Designing an antibody Fv against a bacterial HMA domain-containing protein

The target, a bacterial HMA domain-containing protein: MPEPQRTVHTVLSVPDVSCAHCKMAIEKAVGRLPGVARVEVEVEAKSVAVEFDRAAVQLATIEEAIEDEGYTVAGEQAAGA

The starting Fv, with heavy (HC) and light (LC) chains each numbered sequentially: VH: QVQLQESGPGLVKPSETLSLTCTVSGFSGPSRSWHWVRQAPGKGLEWLGVILRYDITNYNTPFTSRLTISVDTSKNQFSLKLSSVTAADTAVYYCARSKTNPLAHWGQGTLVTVSS VL: EIVLTQSPDFQSVTPKEKVTITCRASQSIRENLHWYQQKPDQSPKLLIKHGDELESGIPSRFSGSGSGTDFTLTINSLEAEDAATYYCQQYYGNLLTFGQGTKLEIK

Modelled complex:
């Protein structure tokens, strides 16, 4: 049997996101990480949505990439908001 | 800007624990991707492991039973403990910081010799 | 574990020569390959990140190319100070690996 799919979707709260530059910087830094399939910043929601292969990259690594760009990760948002 | 400096004993006896500290300066912010890499004399680079935020660690497979990486954020320090050392653990040990995956900042390295 | 295989292991080169070093990954790593220079008794220094992005402060004679499994570091018009060992590196699957190194020596 093939191994179970390890792709996860997570939404992170990033309260410091305020502009299109923030969105571009975060999406570039996160999207280039190995194992990240999709990243989308929603500036109005102050959120970063990510889809990633948890066998290839850990959520902690994604959070550090956002913080390396100068934005604080406050945690995961509740699903289905 | 970011500066890393390894410290610790240069000589360790076989079967004992190798213990090193990396002191970080010029860093601001919460990011933590702190690596240990070693290089045996005349050999290539060998990654030992990393500590991430929330003290999550990833260790290179041969070291999972012997390696501990820990951090003291109040001192801007992180440490390496490698237990049960042998002569094969003689190497220059580097601490390094990644930024978005590559190892962008390196310490100057410290030679640790394992010998009776 | 992703194995990175560099070629050649060693090369003796003449100043001003164009030099090409390759790194092959055992499986695709997209563009997540980085290059380092290490001079004798010094720490490694990051040269190229993400396959082709020149790190700040690195001379423009260095360039990188490739994606997937096959990557190349190029030194256009080699200078004597470029005599060093070069390593490729990737970090996928929570395991970081280096290539075995390529030593460049000046004739």
């Amino acid at each position: 049997m093939p191994e179970p799919q390890r792709t996860v979707h997570t939404v992170l709260s990033v309260p410091d996101v305020s502009c299109a530059h923030c969105k571009m910087a975060i999406e570039k830094a996160v999207g280039r990480l190995p194992g990240v399939a999709r990243v989308e910043v929603e500036v109005e929601a102050k959120s970063v949505a990510v889809e990633f292969d948890r066998a290839a990259v850990q959520l902690a690594t994604i959070e550090e990439a956002i913080e390396d760009e100068g934005y604080t990760v406050a945690g995961e948002q509740a699903a289905g908001a | 800007q970011v500066q890393l400096q390894e410290s610790g004993p240069g000589l360790v006896k076989p079967s004992e624990t190798l213990s090193l500290t990396c002191t970080v300066s010029g860093f601001s912010g919460p990011s933590r991707s702190w690596h240990w890499v070693r290089q045996a004399p005349g050999k290539g680079l060998e990654w030992l492991g990393v500590i991430l935020r929330y003290d999550i660690t990833n260790y290179n497979t041969p070291f999972t039973s012997r390696l501990t990486i820990s951090v003291d954020t109040s001192k801007n320090q992180f440490s390496l403990k490698l237990s049960s050392v042998t002569a094969a653990d003689t190497a220059v040990y580097y601490c390094a910081r990644s930024k978005t995956n590559p190892l962008a900042h390196w310490g100057q390295g410290t030679l640790v010799t394992v010998s009776s | 574990e992703i194995v990175l295989t560099q070629s050649p292991d060693f090369q003796s080169v003449t100043p001003k020569e164009k030099v090409t070093i390759t790194c092959r990954a055992s499986q695709s790593i997209r563009e997540n390959l980085h290059w380092y220079q290490q001079k004798p008794d010094q720490s490694p220094k990051l040269l190229i990140k993400h396959g082709d992005e020149l790190e700040s402060g690195i001379p423009s004679r260095f360039s990188g190319s490739g994606s997937g499994t096959d990557f190349t570091l190029t030194i256009n018009s080699l200078e004597a100070e470029d005599a060093a060992t070069y390593y490729c590196q990737q970090y996928y699957g929570n395991l970081l690996t280096f290539g075995q190194g390529t030593k460049l020596e000046i004739k």

All structures and binding outcomes here were computed, not measured.

1. HC Ile56Trp, HC Asn58Thr and LC Gly93Leu together were predicted to weaken binding greatly. In the starting design, HC Asn58 hydrogen-bonded to target Gln58, HC Ile56 grazed target Gln58 and Ala60, and LC Gly93 shared a backbone hydrogen bond with target Ala56. The variant could not be placed reliably, so crowding by tryptophan or leucine was only a possibility. The starting Fv remained the working design.

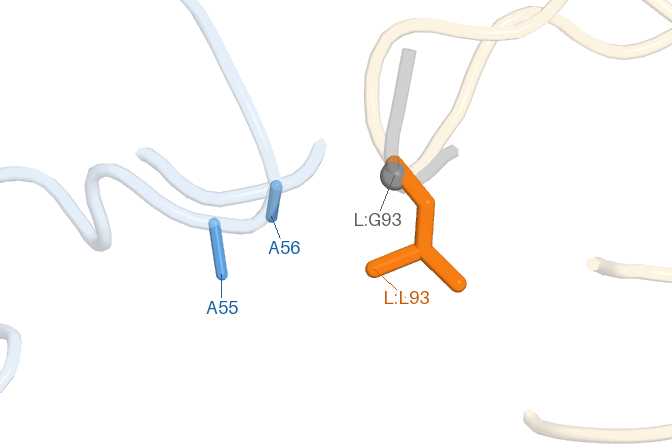
LC Gly93Leu beside target Ala55 and Ala56, with the old residue in gray, the new in orange and the target in blue. Only one of the repeated predictions is pictured each time, with dashes for its possible hydrogen bonds; the description keeps to bonds found in a majority of the models.

2. With HC Ser33Thr and HC Leu52Arg, the modelled interaction became much weaker. HC Ser33 had hydrogen-bonded to target Glu64, while HC Leu52 lay against target Ala60 and Glu64. Arginine might seem suited to this acidic helix, but no dependable pose emerged to show what either new side chain did. Both were discarded.

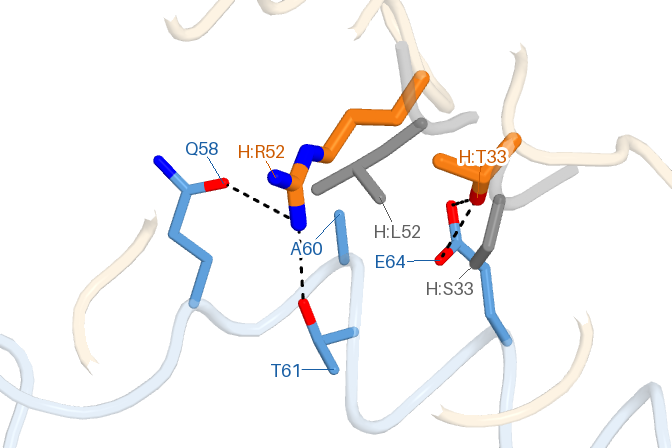
HC Leu52Arg and HC Ser33Thr near target Gln58, Ala60, Thr61 and Glu64.

3. HC Arg32Tyr and LC Arg30Gly were expected to reduce affinity sharply. HC Arg32 had only brushed target Glu64, but LC Arg30 had hydrogen-bonded to the backbone of target Leu33 and Val36. Glycine has no side chain to make such bonds, a plausible cost, although the variant's placement was uncertain. Both arginines stayed.

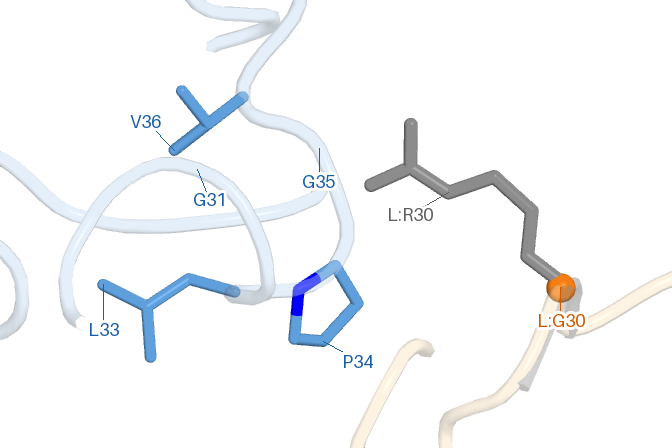
LC Arg30Gly, overlaid on the earlier pose, near target Leu33, Pro34 and Val36.

4. The variant with HC Asn58Ser and LC Gly93Tyr was predicted to bind more weakly. The shorter serine lost the hydrogen bond to target Gln58. LC Tyr93 kept the backbone bond to target Ala56 and rested against target Ala55 and Ala56, while HC Thr100 gained contact with target Ala65. The added packing apparently did not compensate, and the pair was dropped.

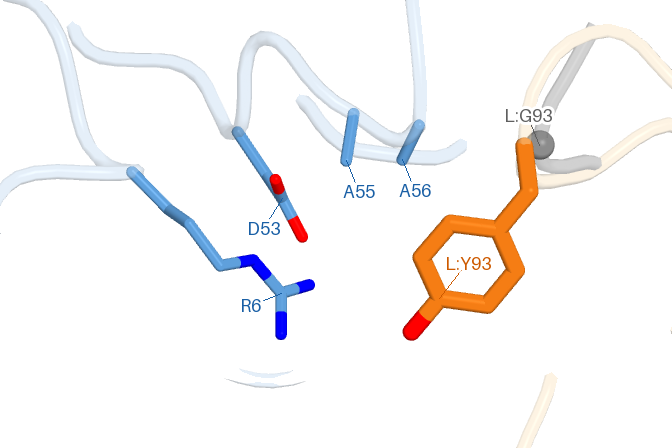
LC Gly93Tyr with target Arg6, Asp53, Ala55 and Ala56.

5. HC Arg53Lys and HC Lys99Thr were predicted to strengthen binding. In CDR-H2, lysine preserved the salt bridges to target Glu63 and Glu67. Its packing shifted from target Ala60, Glu63 and Glu64 to Glu64 and Glu67, and the backbone hydrogen bond to Glu64 disappeared. HC Tyr54 gained packing against target Glu63, whereas HC Thr99 only skimmed target Asp68, where lysine had rested. The slimmer cation at HC 53 may have fitted the acidic helix better, but neither replacement was tested alone. Both entered the working design.

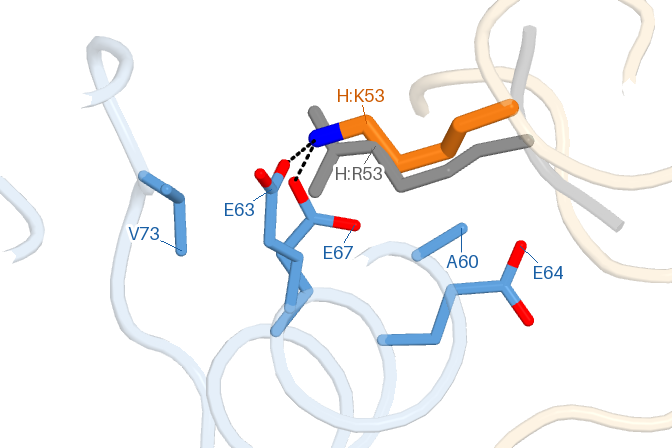
HC Arg53Lys among target Ala60, Glu63, Glu64 and Glu67.

6. Combining HC Trp34Tyr, HC Leu52Asp and LC Gly93Asn made the modelled interaction far weaker. Local contacts changed little: HC 34 still had no stable target contact, HC 52 still met target Ala60, and LC 93 kept its backbone bond to target Ala56. Elsewhere, HC Lys53 lost packing against target Glu64 and Glu67, and HC Asn58 lost its bond to target Gln58. Despite new salt bridges from HC Arg32 to target Glu67 and Asp68, the variant was set aside.

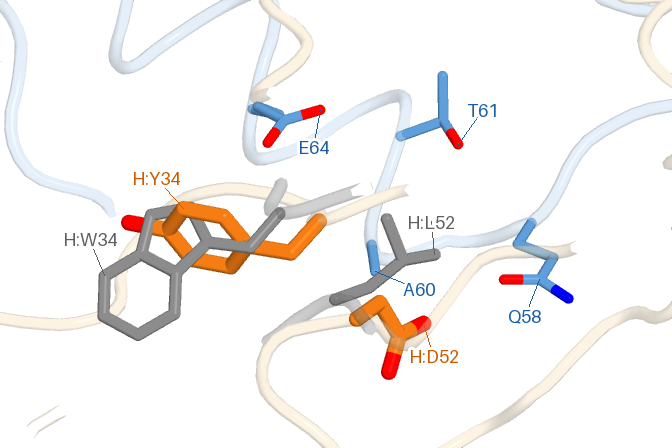
HC Leu52Asp and HC Trp34Tyr with target Gln58, Ala60, Thr61 and Glu64.

7. HC Leu52Asp and LC Gly93Asn, with HC Trp34 left intact, were also predicted to weaken binding greatly. Both positions kept their contacts, but HC Lys53 again lost packing against target Glu64 and Glu67. The penalty therefore did not require the HC 34 replacement, though the other two could not be separated. Neither was kept.

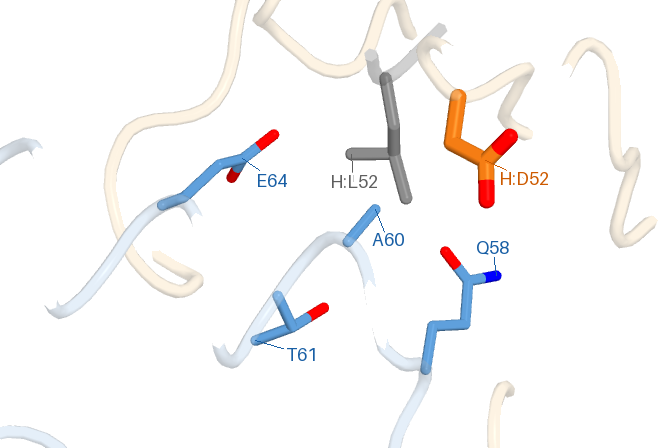
HC Leu52Asp near target Gln58, Ala60, Thr61 and Glu64.

8. HC Lys53Arg, HC Ile56Asn and HC Thr99Lys were expected to reduce affinity. Arginine kept the salt bridges and hydrogen-bonded to the backbone of target Val73, HC Lys99 again leaned on target Asp68, and HC 56 remained marginal. However, HC Tyr54 lost its packing against target Glu63. This largely reversed trial 5, and the working design stood.

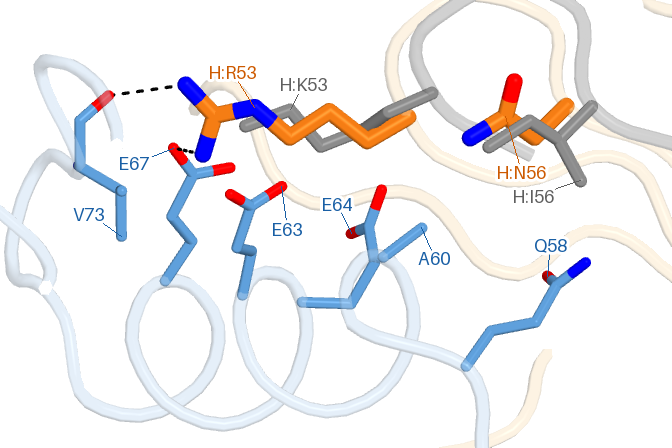
HC Lys53Arg and HC Ile56Asn with target Gln58, Glu63, Glu67 and Val73.

9. After HC Ser98Gly, HC Asn101Ile and HC Pro102Ile in CDR-H3, the Fv was predicted to bind more tightly. None of the old residues had touched the target consistently. HC Gly98 now grazed target Glu64, HC Ile101 grazed target Leu33, and HC Ile102 made no lasting contact. The clearer change was at HC Thr100, which gained packing and a hydrogen bond with target Thr61, plus a bond from its backbone to target Glu64. Adding glycine and removing proline may have let the loop settle against the helix. Although HC Lys53 lost packing against target Glu64, all three replacements were carried forward.

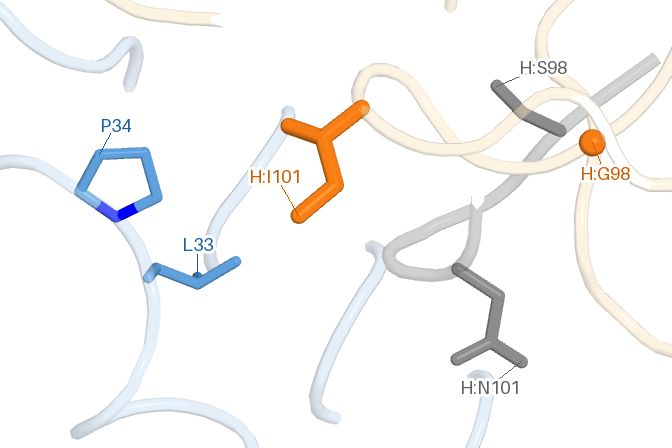
HC Asn101Ile and HC Ser98Gly with target Leu33 and Pro34, the old binder overlaid on the new pose.

10. The modelled interaction weakened with HC Lys53Arg, HC Thr99Lys and LC Glu31Asp. LC Asp31 formed a salt bridge with target Arg32, which glutamate had scarcely reached. HC Arg53 retained its salt bridges and HC Lys99 met target Asp68. Yet HC Thr100 traded its newly gained contacts with target Thr61 and Glu64 for packing against target Ala65, perhaps costing more than the extra ion pair supplied. None was adopted.

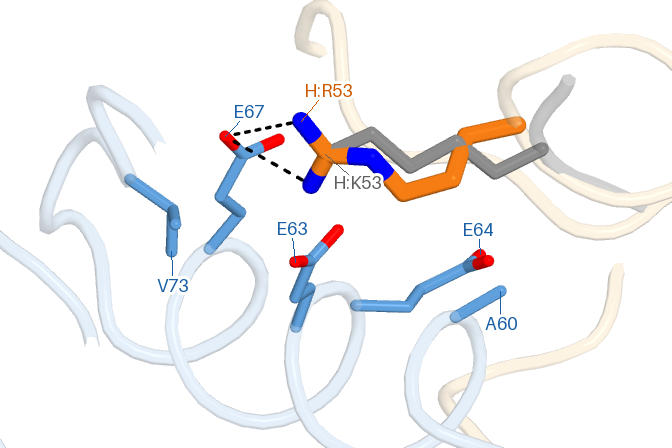
HC Lys53Arg beside target Ala60, Glu63, Glu64 and Glu67.

11. HC Leu52Ile, LC Tyr91Thr and LC Asn94Ser were expected to reduce affinity severely. HC Leu52 had rested on target Ala60 and LC Asn94 on target Gln58, with LC Tyr91 lightly touching target Pro34 and Gln58. Altered branching and smaller side chains could have loosened the fit, but there was no trustworthy pose to check. The working design was unchanged.

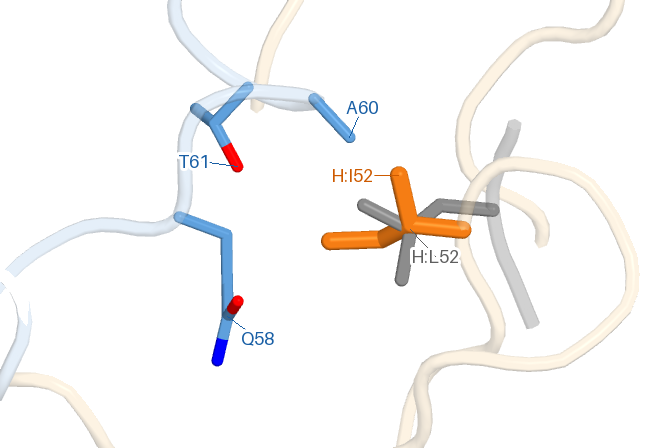
HC Leu52Ile near target Gln58, Ala60 and Thr61.

12. HC Ile56Ser, LC Gly93Ser and LC Asn94Gly were predicted to weaken binding. HC 56 stayed peripheral. LC Ser93 kept the backbone bond to target Ala56 and added a hydrogen bond to the backbone of target Ala55, while LC His50 gained one to target Arg32. Removing the LC 94 side chain, however, removed its packing against target Gln58, which may have outweighed those gains. The set was rejected.

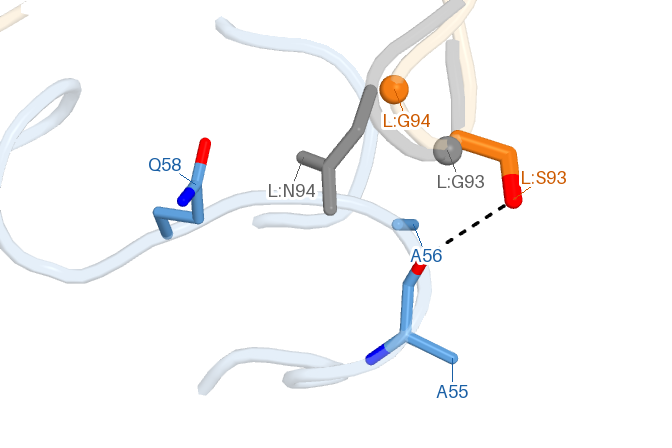
LC Gly93Ser and LC Asn94Gly beside target Ala55, Ala56 and Gln58.

13. With HC Ser31Asn, HC Ser33Thr and LC Asn32Ser, the Fv was predicted to bind far more weakly. HC Thr33 preserved the hydrogen bond to target Glu64, but HC Asn31 lost the one to target Asp68. LC Asn32 had bonded to the backbone of target Arg32 and pressed against target Pro34, whereas the shorter serine merely brushed the proline. LC Tyr92 and Gly93 also lost their contacts with target Ala56. Gains elsewhere, including a salt bridge from LC Glu53 to target Lys28, seemed insufficient, and nothing was retained.

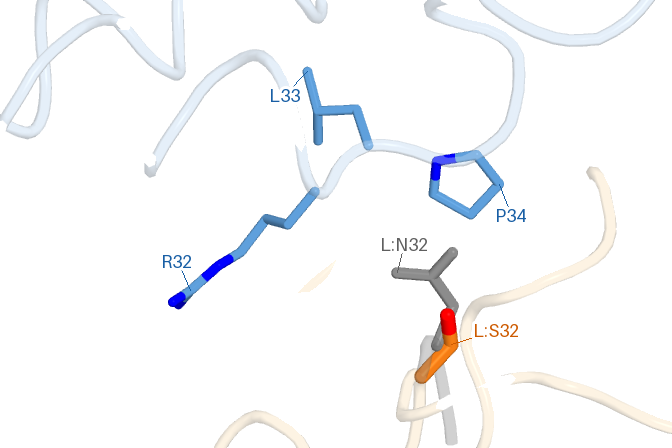
LC Asn32Ser with target Arg32, Leu33 and Pro34.

14. HC Leu52Asp, HC Asp55Gly and LC Tyr92Gly were expected to enhance affinity. HC Asp52 kept contact with target Ala60 and added a hydrogen bond to target Gln58, which leucine's side chain could not make. HC 55 had no stable contact before or after, and LC Gly92 gave up tyrosine's packing against target Pro34 and Ala56. HC Arg32 gained a salt bridge to target Asp68 as HC Ser31 lost its bond there. HC Lys53 settled against target Ala60 and Glu63, while HC Thr100 lost some contact with the helix.

Aspartate at HC 52 thus fared differently than in trials 6 and 7. Removing nearby HC Asp55 may have offset its charge, or keeping LC Gly93 may have mattered. All three replacements joined the working design.

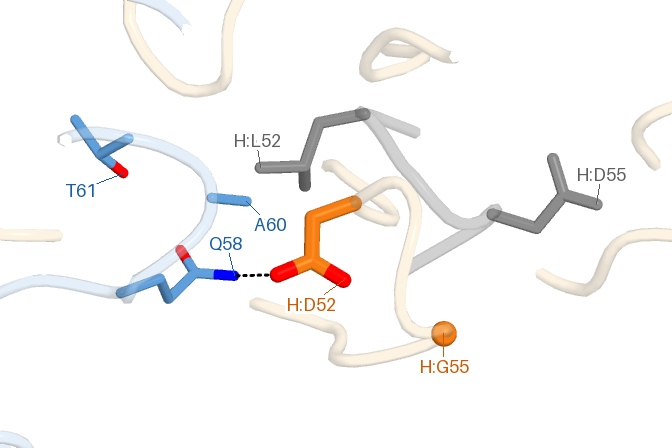
HC Leu52Asp and HC Asp55Gly near target Gln58, Ala60 and Thr61.

15. HC Ile56Asn and LC Gly92Tyr made the modelled interaction weaker. Tyrosine recovered its packing against target Pro34 and Ala56, but LC Tyr91 lost its own against that proline. HC Ile56 had by now been resting on target Gln58; asparagine lost this contact, and the bond from HC Asp52 to the same glutamine vanished. A looser hold on that residue was a plausible cause, and the pair was discarded.

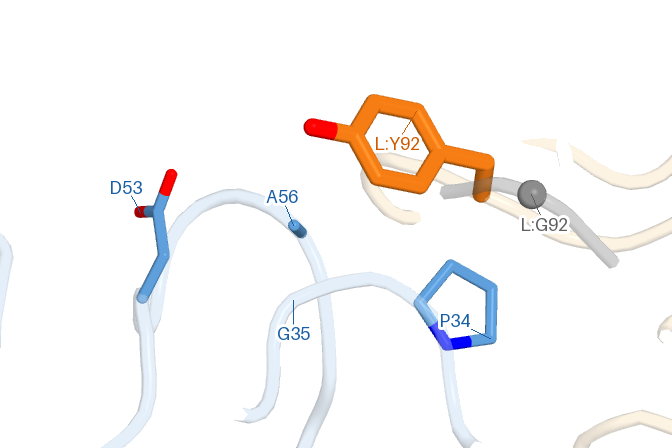
LC Gly92Tyr near target Pro34 and Ala56, the old binder overlaid on the new pose.

16. HC Tyr54Leu and LC Arg30Gln were predicted to weaken binding markedly. HC Tyr54 had covered target Leu59, Ala60 and Glu63 and hydrogen-bonded to that glutamate. LC Arg30 had lain against target Arg32 and bonded to its backbone. Leucine lacks the ring and hydroxyl, and glutamine is shorter than arginine and uncharged, but without a reliable pose the cause remained unresolved. Neither was kept.

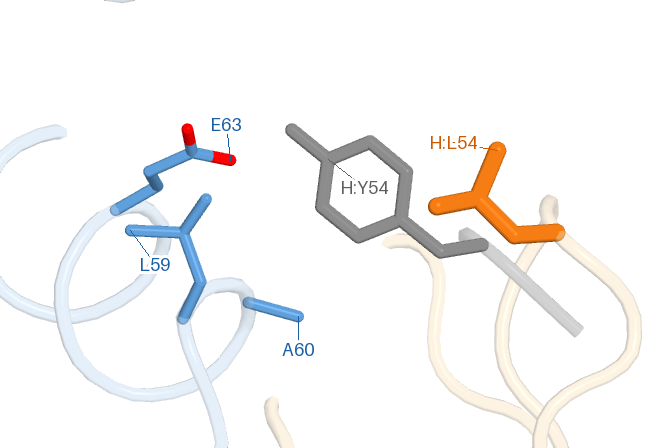
HC Tyr54Leu, overlaid on the earlier pose, with target Leu59, Ala60 and Glu63.

17. LC Asn32Glu and LC Asn94Asp were expected to reduce affinity greatly. The asparagines had hydrogen-bonded to the backbone of target Arg32 and Ala55, respectively. Unlike amides, carboxylates cannot donate hydrogen bonds, and they add negative charge against an already acidic target. That explanation was an inference, since the variant found no convincing placement. The working design stayed as it was.

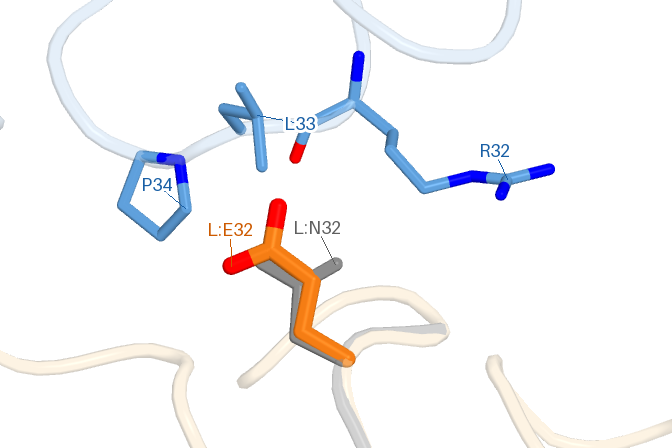
LC Asn32Glu, overlaid on the earlier pose, beside target Arg32, Leu33 and Pro34.

The best design overall came from trial 14 and was predicted to bind far more tightly than the start. It carried HC Leu52Asp, Arg53Lys, Asp55Gly, Ser98Gly, Lys99Thr, Asn101Ile and Pro102Ile, together with LC Tyr92Gly.

Its sequence: VH: QVQLQESGPGLVKPSETLSLTCTVSGFSGPSRSWHWVRQAPGKGLEWLGVIDKYGITNYNTPFTSRLTISVDTSKNQFSLKLSSVTAADTAVYYCARGTTIILAHWGQGTLVTVSS VL: EIVLTQSPDFQSVTPKEKVTITCRASQSIRENLHWYQQKPDQSPKLLIKHGDELESGIPSRFSGSGSGTDFTLTINSLEAEDAATYYCQQYGGNLLTFGQGTKLEIK

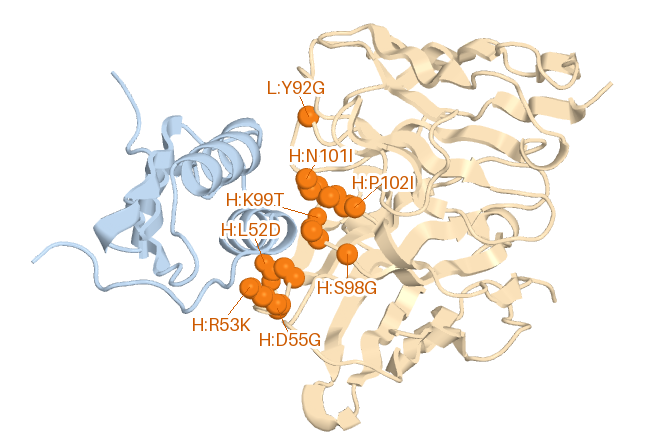
The whole final complex, with the target in pale blue, the binder in pale orange and side chains that differ from the start as orange spheres.

For this target, the predictions favored a heavy chain that met the acidic helix with cations and hydroxyl groups. HC Lys53 paired with target Glu63 and Glu67, HC Arg32 with target Asp68, HC Ser33 with target Glu64, and aromatic HC Tyr54 with target Glu63. Lysine at HC 53 with threonine at HC 99 was preferred to the original pair. Also favored were a CDR-H3 that let HC Thr100 bond to target Thr61 and Glu64, and a hold on target Gln58 through hydrophobic HC Ile56 and polar HC Asp52. That aspartate was favored only in the company of HC Gly55 and LC Gly92 and Gly93.

In the light chain, the predictions favored hydrogen-bond donors facing the target backbone: LC Arg30, Asn32 and Asn94. LC Glu31, His50 and Glu53 engaged target Arg32, and the ring of LC Tyr91 met target Pro34.

The predictions argued against shortening or acidifying those donors, replacing HC Tyr54 or Ile56, or adding a side chain at LC Gly93, though each warning rested on replacements made in groups. An extra salt bridge or hydrogen bond often failed to improve predicted binding when established contacts were lost elsewhere.